The target is a bacterial DUF302 domain-containing protein.

Target sequence: MTPSGLTILPSSDGFEATLQRLERKIAERGVPLLARIDHAESASIVGLSMPPTTLLIFGDARVGTPLMQARPTIAIDLPLKMLVWNDAAGQTLVGYNDPVWLVERHGGLGALNDNLARIGALLSDLARTAAGRDKASD

Starting minibinder sequence: SVELTPEEKEKIEEFLKRKGNPSVRWWANRVNKFGEEVAAGELSDEEFEKILKKLRKYLRNEIKSYKDDPEAREALEIIFRFLERIGEAR

In silico complex, binder last:
């Protein structure tokens, strides 16, 4: 069952290729990559096993600051992030929080609809490129 | 055979100790579990075919992901050959 507010795309490729494409696309878009969190490696260090699961955290203060000025609590959910992981069958997936859902969590859209549309377009472009699903007729 | 050979285990373990790779580690464990399930008679013919089909598909995708890391690719190819032996055991 897909969590509320989470957009998930299946990848046409394996975990490493999907993650590499995502990292390359973030760089191509000129978006600072702020953190890379390898949950499966962290689990391994403490003797636990889980499928490959990496969270990329990225963003630009020019985009995030107006949101936090309007709704200070949204800072708990920023910067933007995208997850690449394998399910139990080994299928690679890409996921991100829907930006409209995030803003609604903090009391609504206000005057920031154009900013949210741009963020949504960025996240969709990143996720579709990473997943190998950027063909025109999708 | 539904088990990795000692030589295969050694190659995978040497790679993991040197580089640490969550994908290789997870795939080794997952295919090993499948072999155990097959050996224990825990799967219907339908379950066996369904699992084997998915594991083949996604492990092939993962192997292709490592075109710039021949050691990781070799480790995954060992696991893939093991998966094929499990498939032949039935």
């Amino acid at each position: 069952m897909t969590p509320s507010g989470l957009t998930i795309l299946p990848s046409s490729d394996g975990f490493e290729a999907t993650l590499q494409r995502l990292e390359r696309k973030i760089a191509e878009r000129g978006v600072p990559l702020l953190a890379r969190i390898d949950h499966a490696e962290s689990a391994s260090i403490v003797g636990l096993s889980m499928p490959p699961t990496t969270l990329l955290i990225f963003g630009d203060a020019r985009v995030g600051t107006p949101l936090m000025q309007a709704r200070p609590t949204i800072a708990i959910d920023l910067p933007l992030k995208m997850l690449v992981w394998n399910d139990a069958a080994g299928q690679t997936l890409v996921g991100y929080n829907d930006p409209v859902w995030l803003v609604e969590r903090h009391g609504g859209l206000g005057a920031l609809n154009d900013n949210l549309a741009r963020i949504g377009a960025l996240l969709s472009d990143l996720a579709r490129t990473a997943a190998g699903r950027d063909k025109a007729s999708d | 055979s539904v088990e990795l050979t000692p030589e295969e285990k050694e190659k995978i373990e040497e790679f993991l100790k040197r580089k640490g790779n969550p994908s290789v580690r997870w795939w080794a464990n997952r295919v090993n579990k499948f072999g155990e399930e097959v050996a224990a008679g825990e799967l219907s013919d339908e379950e066996f075919e369904k699992i084997l089909k998915k594991l083949r598909k996604y492990l092939r995708n993962e192997i292709k992901s490592y075109k710039d890391d021949p050691e990781a690719r070799e480790a995954l190819e060992i696991i893939f050959r093991f998966l094929e032996r499990i498939g032949e055991a039935r």

All structures and binding outcomes described here were computed, and none was measured.

The first mutant carried methionine in place of the binder's Trp27 and glycine in place of its Ser65. Trp27, in helix 2, had rested on target Gly90. Ser65, in helix 3, had hydrogen-bonded to the backbone of target Gly14 and Ala17 and touched Glu16. The pair was predicted to bind far worse than the starting design, which remained the reference, the best design so far. The complex could not be modelled reliably, and either swap might have been responsible.

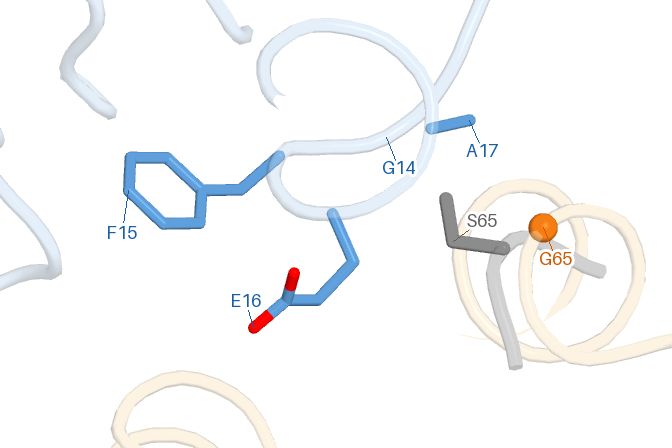
Glycine in place of Ser65 near target Gly14, Phe15, Glu16 and Ala17, with the old side chain gray, the new one orange and target residues blue. Dashes in these pictures mark polar contacts in a single prediction; only those that persist from model to model count as bonds in the text.

Aspartate in place of Ser65 altered the same hydrogen-bonding position on its own. This was predicted to diminish binding, and no dependable binding geometry emerged. A larger, negatively charged group may have fitted poorly so close to the target's backbone and its Glu16.

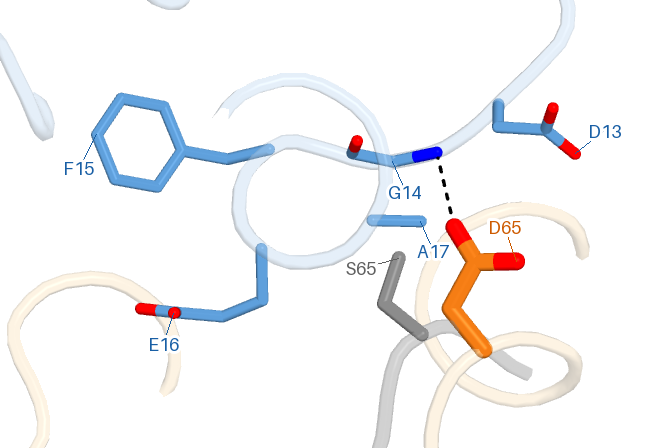
Aspartate in place of Ser65, beside target Asp13 through Ala17.

Asparagine in place of Ser65 offered those target backbone groups a neutral amide instead of a hydroxyl. The mutant was predicted to bind far worse, again with its placement uncertain. Charge alone therefore seemed an insufficient explanation, and size a likelier one.

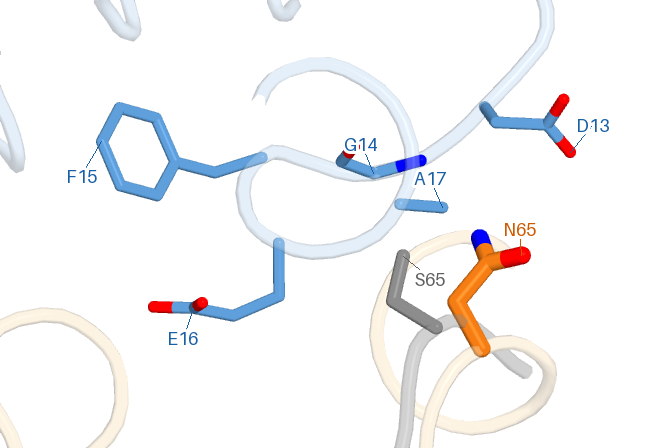
Asparagine in place of Ser65, beside target Asp13 through Ala17.

Valine in place of Lys54 shortened a helix 3 side chain that had only grazed target Ala89. Predicted binding was worse, and the binder had no well-defined position. So light a contact hardly explained the loss, though valine's weak preference for helices may have contributed.

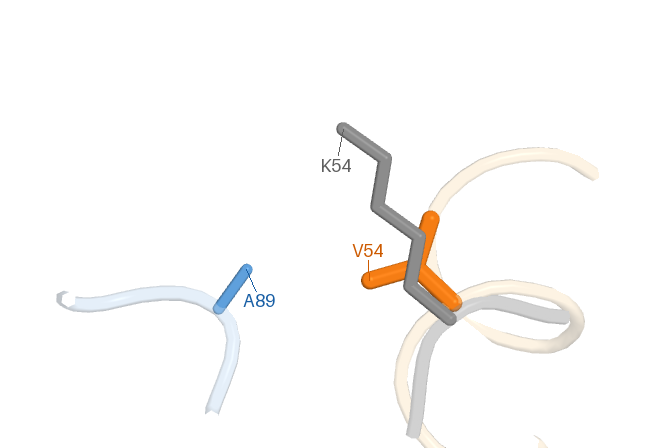
Valine in place of Lys54, near target Ala89.

Next came methionine in place of Glu62. This helix 3 glutamate had lain against target Gly14 and Phe15 and hydrogen-bonded to the backbone of Phe15 and Glu16. The swap was predicted to diminish binding sharply and gave no trustworthy complex. The target's Phe15 begins a helix, where exposed backbone NH groups suit a carboxylate, and methionine probably could not satisfy them.

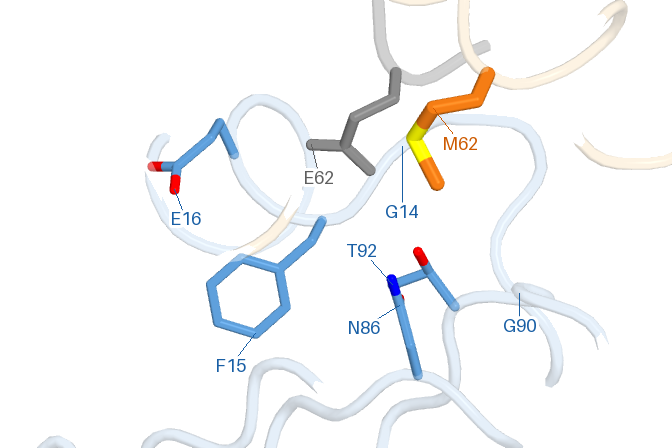
Methionine in place of Glu62, with target Gly14, Phe15, Glu16, Asn86, Gly90 and Thr92.

Glutamine in place of Glu62 presented a similar shape, without the charge, to the same target backbone. It was predicted to bind far worse, and its docking was unresolved. The site apparently needed the negative charge, or both carboxylate oxygens as hydrogen-bond acceptors.

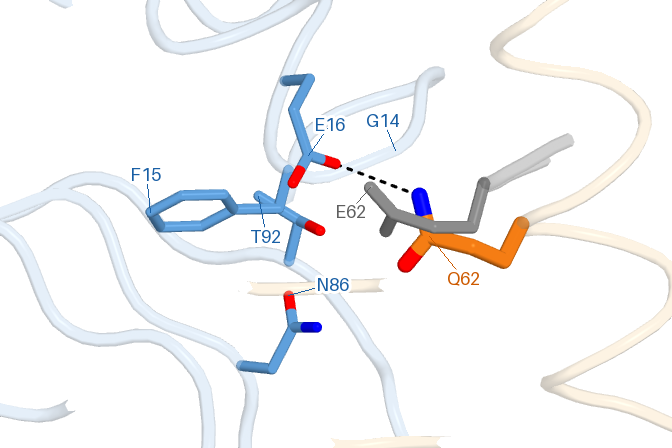
Glutamine in place of Glu62, with target Gly14, Phe15, Glu16, Asn86 and Thr92.

Methionine in place of Arg30 removed a positive charge from helix 2, where the arginine had brushed target Ala88. Binding was predicted to be much worse, with no reliable arrangement of the two proteins. The arginine's marginal contact did not account for so large an effect.

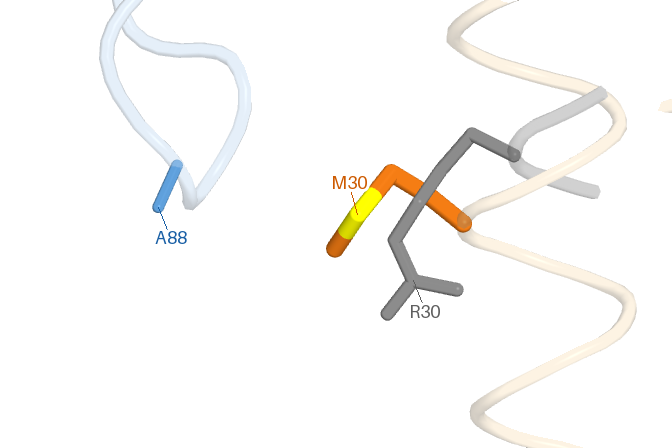
Methionine in place of Arg30, near target Ala88.

Asparagine in place of Tyr58 took away a helix 3 ring that had covered target Ala89, Gly90 and Gln91. Predicted binding was essentially unchanged, and the swap was not kept. The asparagine hydrogen-bonded to the Ala89 backbone and still touched Gly90 and Gln91, while the binder's Leu55 settled against Ala89. These gains may have offset the missing ring.

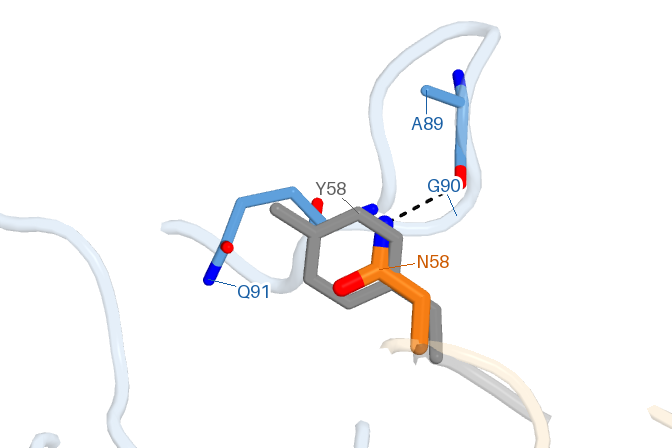
Asparagine in place of Tyr58, with target Ala89, Gly90 and Gln91.

Histidine in place of Glu62 put a polar ring where the carboxylate had met the backbone of target Phe15 and Glu16. The mutant was predicted to bind much worse and could not be positioned with confidence. Histidine can accept a hydrogen bond, but presumably lacked the necessary charge and geometry.

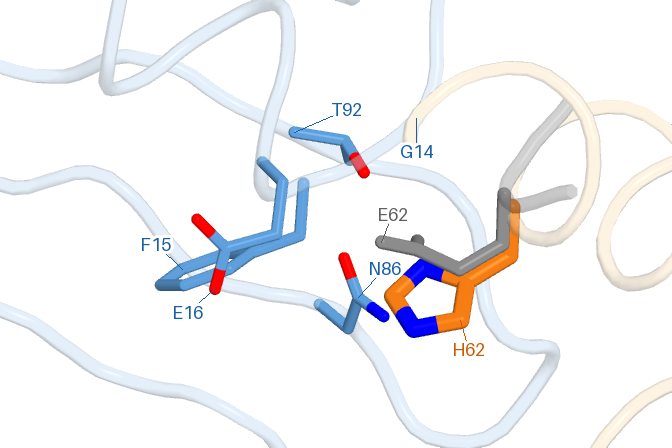
Histidine in place of Glu62, with target Gly14, Phe15, Glu16, Asn86 and Thr92.

Histidine in place of Gly20 added a side chain to a binder loop position that had made no lasting contact. This was predicted to boost binding, and the mutant became the reference. His20 hydrogen-bonded to target Asp38 and leaned on Glu41, although the binder's Asn61 lost touch with target Asp13. A hydrogen-bond donor able to carry positive charge plausibly suited this acidic patch.

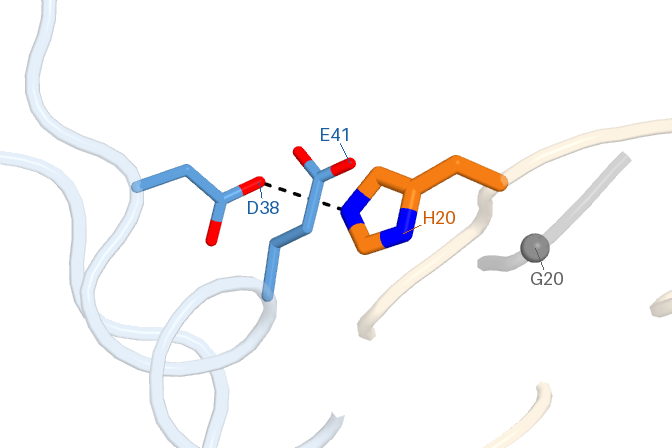
Histidine in place of Gly20, with target Asp38 and Glu41.

Valine in place of Ser65 introduced a branched, nonpolar group where the serine of this reference lay against target Ala17. Predicted binding was far worse, and the modelled complex was unreliable. As with aspartate and asparagine, crowding was a likely cause.

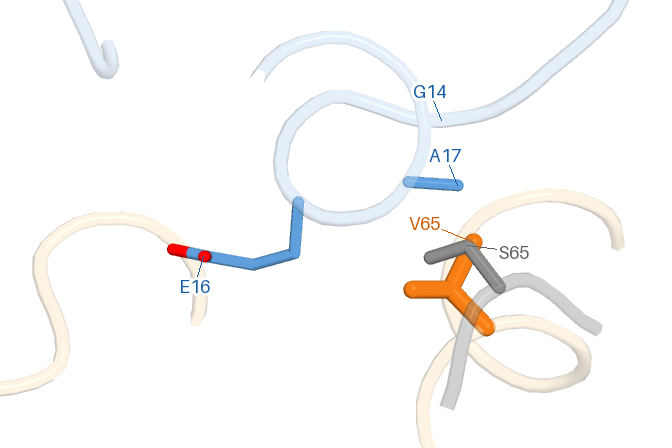
Valine in place of Ser65, with target Gly14, Glu16 and Ala17.

Phenylalanine in place of Leu55 enlarged a helix 3 side chain that only just reached target Ala89. The mutant was predicted to bind better and took over as the reference. The ring made firm contact with Ala89, probably burying more of that small nonpolar side chain.

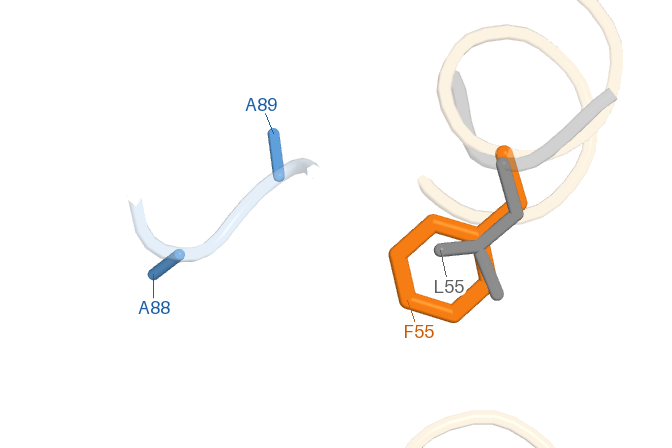
Phenylalanine in place of Leu55, with target Ala88 and Ala89.

Lysine in place of Ile51 added a charge at a helix 3 position with no persistent target contact. It left predicted binding about the same and was set aside. The lysine also stayed clear of the target, which probably explained the indifference.

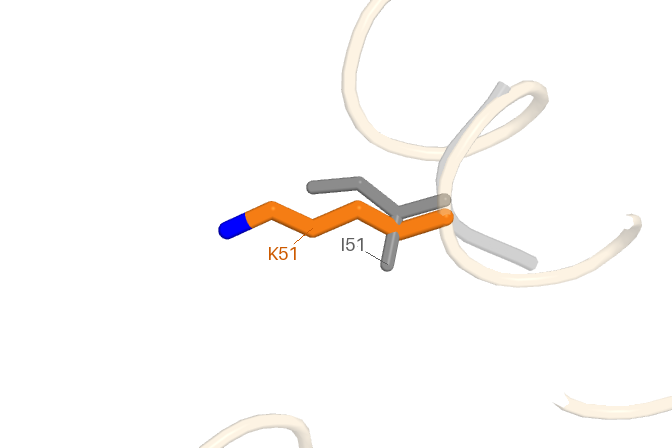
Lysine in place of Ile51, with no target residue close enough to draw.

Another mutant combined lysine in place of Glu10 with glutamate in place of Asn29. Glu10, in helix 1, had not engaged the target, and Asn29, in helix 2, had skimmed target Ser49. Together the swaps were predicted to boost binding, and both entered the reference. Glu29 hydrogen-bonded to Ser49, perhaps helped by its longer reach, while Lys10 made no regular contact. The new bond was a plausible source of the gain, but neither swap was tested alone.

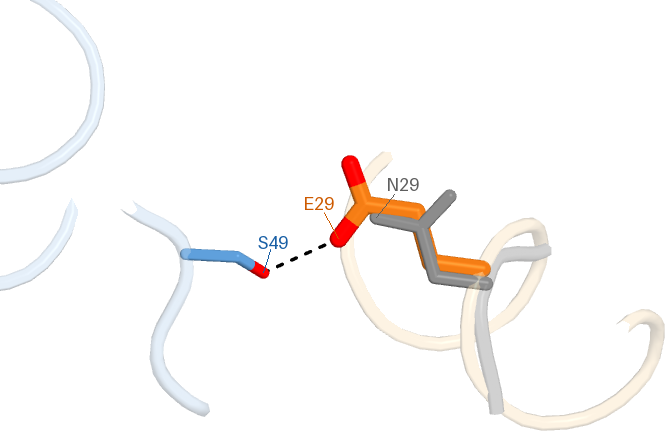
Glutamate in place of Asn29, with target Ser49.

Serine in place of Pro22 changed a helix 2 residue that sat against target Ala40 and Pro52. This mutant was predicted to bind better and became the reference. Ser22 kept only the Pro52 contact, while the binder's Arg25 came to rest on target Ser44. Removing the rigid ring may have let the helix settle more favorably.

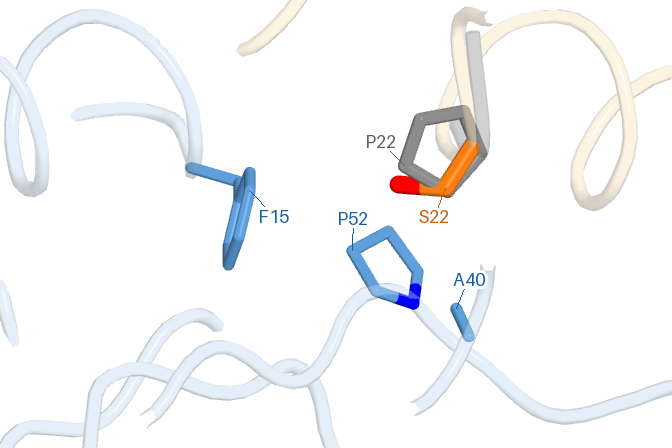
Serine in place of Pro22, with target Phe15, Ala40 and Pro52.

Glycine in place of Ser65 was then paired with methionine in place of Ala75. The serine had hydrogen-bonded to the backbone of target Gly14 and Ala17 and touched Glu16, whereas Ala75, in helix 4, lay outside the interface. The combination was predicted to boost binding, and both swaps were carried forward. Gly65 merely brushed Glu16 and Ala17, and Met75 formed no stable target contact, so the contacts did not explain the gain and neither swap could be credited. The serine's hydrogen bonds were evidently dispensable here, consistent with smallness mattering most.

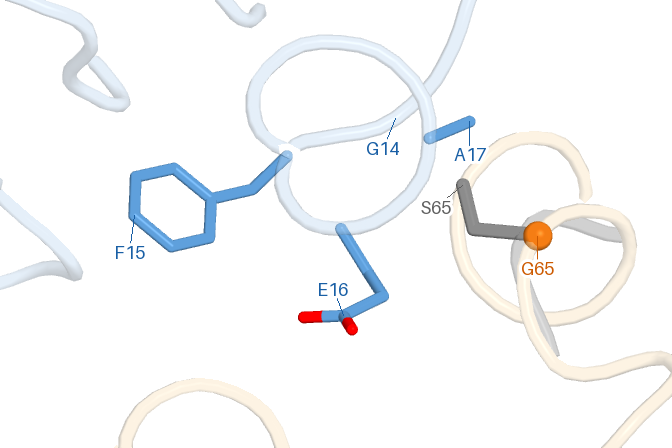
Glycine in place of Ser65, with target Gly14, Phe15, Glu16 and Ala17.

Glutamine in place of Trp27 exchanged the ring lying on target Gly90 for a flexible polar chain. It was predicted to diminish binding greatly and was discarded. Gln27 only grazed target Asn86. The binder's Trp26 lost target Ala88 and Gly90, and its Phe55 lost Ala89, although its Arg30 gained a hydrogen bond to the Ala89 backbone. The broad tryptophan ring probably both covered the exposed glycine and supported its neighbors, which could also explain the earlier loss in the mutant containing Met27.

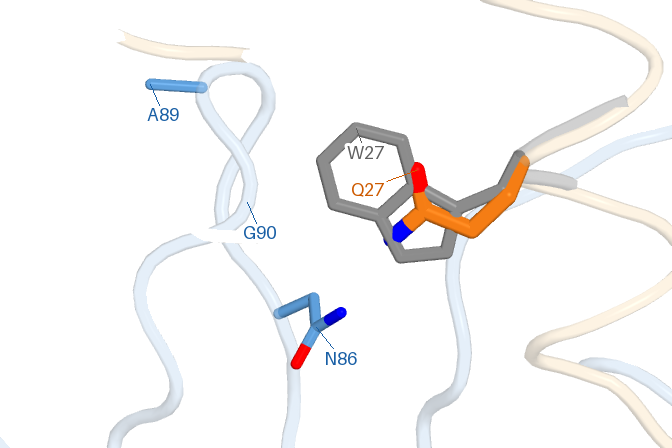
Glutamine in place of Trp27, with target Asn86, Ala89 and Gly90.

Asparagine in place of Tyr58 was tried again in this reference, where the ring still covered target Ala89, Gly90 and Gln91. The prediction showed no appreciable change in binding, and tyrosine stayed. Asparagine once more bonded to the Ala89 backbone and touched the other two residues, apparently an even trade.

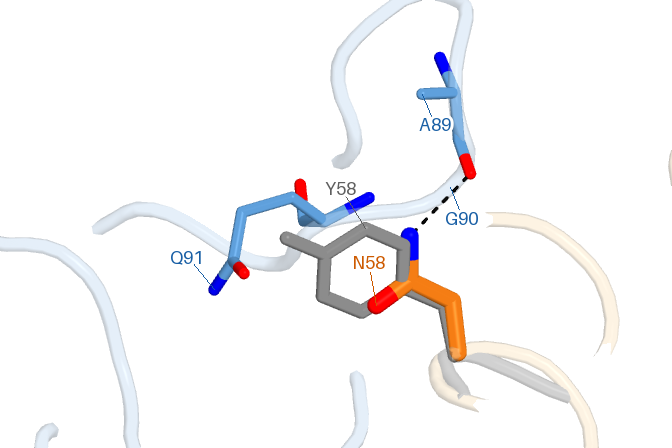
Asparagine in place of Tyr58, with target Ala89, Gly90 and Gln91.

Isoleucine in place of Glu62 set a branched hydrocarbon where the glutamate had bonded to the backbone of target Phe15 and Glu16. The mutant was predicted to bind far worse, yielded no credible complex and was dropped. Like the other replacements here, it lacked the carboxylate that this helix end seemed to require.

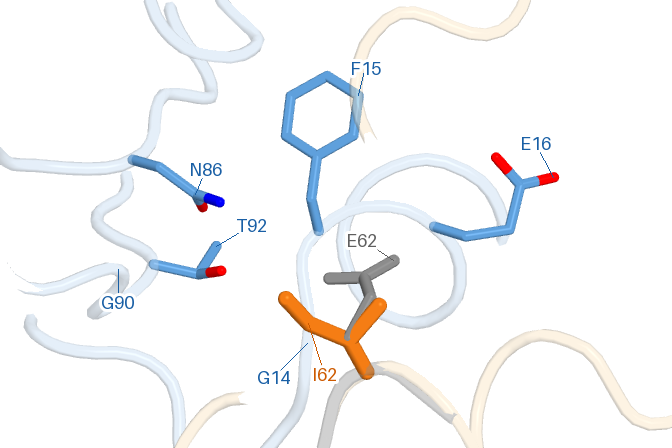
Isoleucine in place of Glu62, laid onto the earlier design's pose, with target Gly14, Phe15, Glu16, Asn86, Gly90 and Thr92.

The best design overall carried Lys10, His20, Ser22, Glu29, Phe55, Gly65 and Met75. It was predicted to bind far better than the starting design, through a confidently modelled interface.

Final sequence: SVELTPEEKKKIEEFLKRKHNSSVRWWAERVNKFGEEVAAGELSDEEFEKILKKFRKYLRNEIKGYKDDPEAREMLEIIFRFLERIGEAR

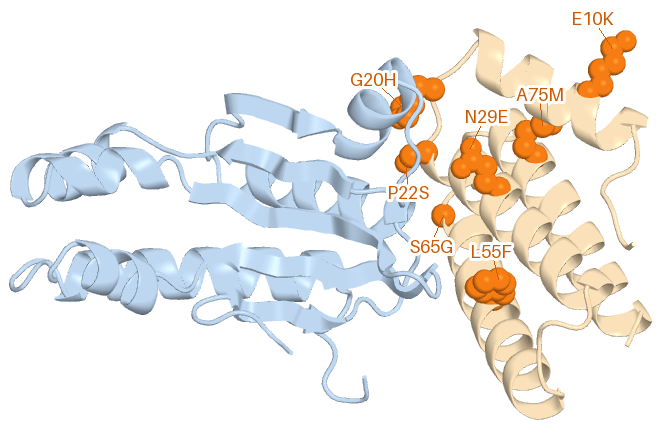
The final complex, with the target pale blue, the binder pale orange and side chains that differ from the start as orange spheres.

The predictions favored a binder built on two features. One was glutamate at position 62, bonded to the backbone of target Phe15 and Glu16. The other was aromatic cover for the target's Ala88 to Gly90 loop region, supplied by Trp27, Phe55 and Trp26, whose ring also reached target Met50, Pro51 and Pro52. Position 58 accepted either tyrosine or asparagine.

Around these, the predictions favored histidine at 20 facing target Asp38 and Glu41, serine at 22 against target Pro52, and a very small residue at 65. Glutamate at 29, bonded to target Ser49, and glycine at 65 were each favored only as part of a pair. The swaps to avoid were those that removed the carboxylate at 62, added bulk at 65 or gave up the ring at 27. Methionine at 30 and valine at 54 were also disfavored, so a light contact did not mean that a position could be changed freely.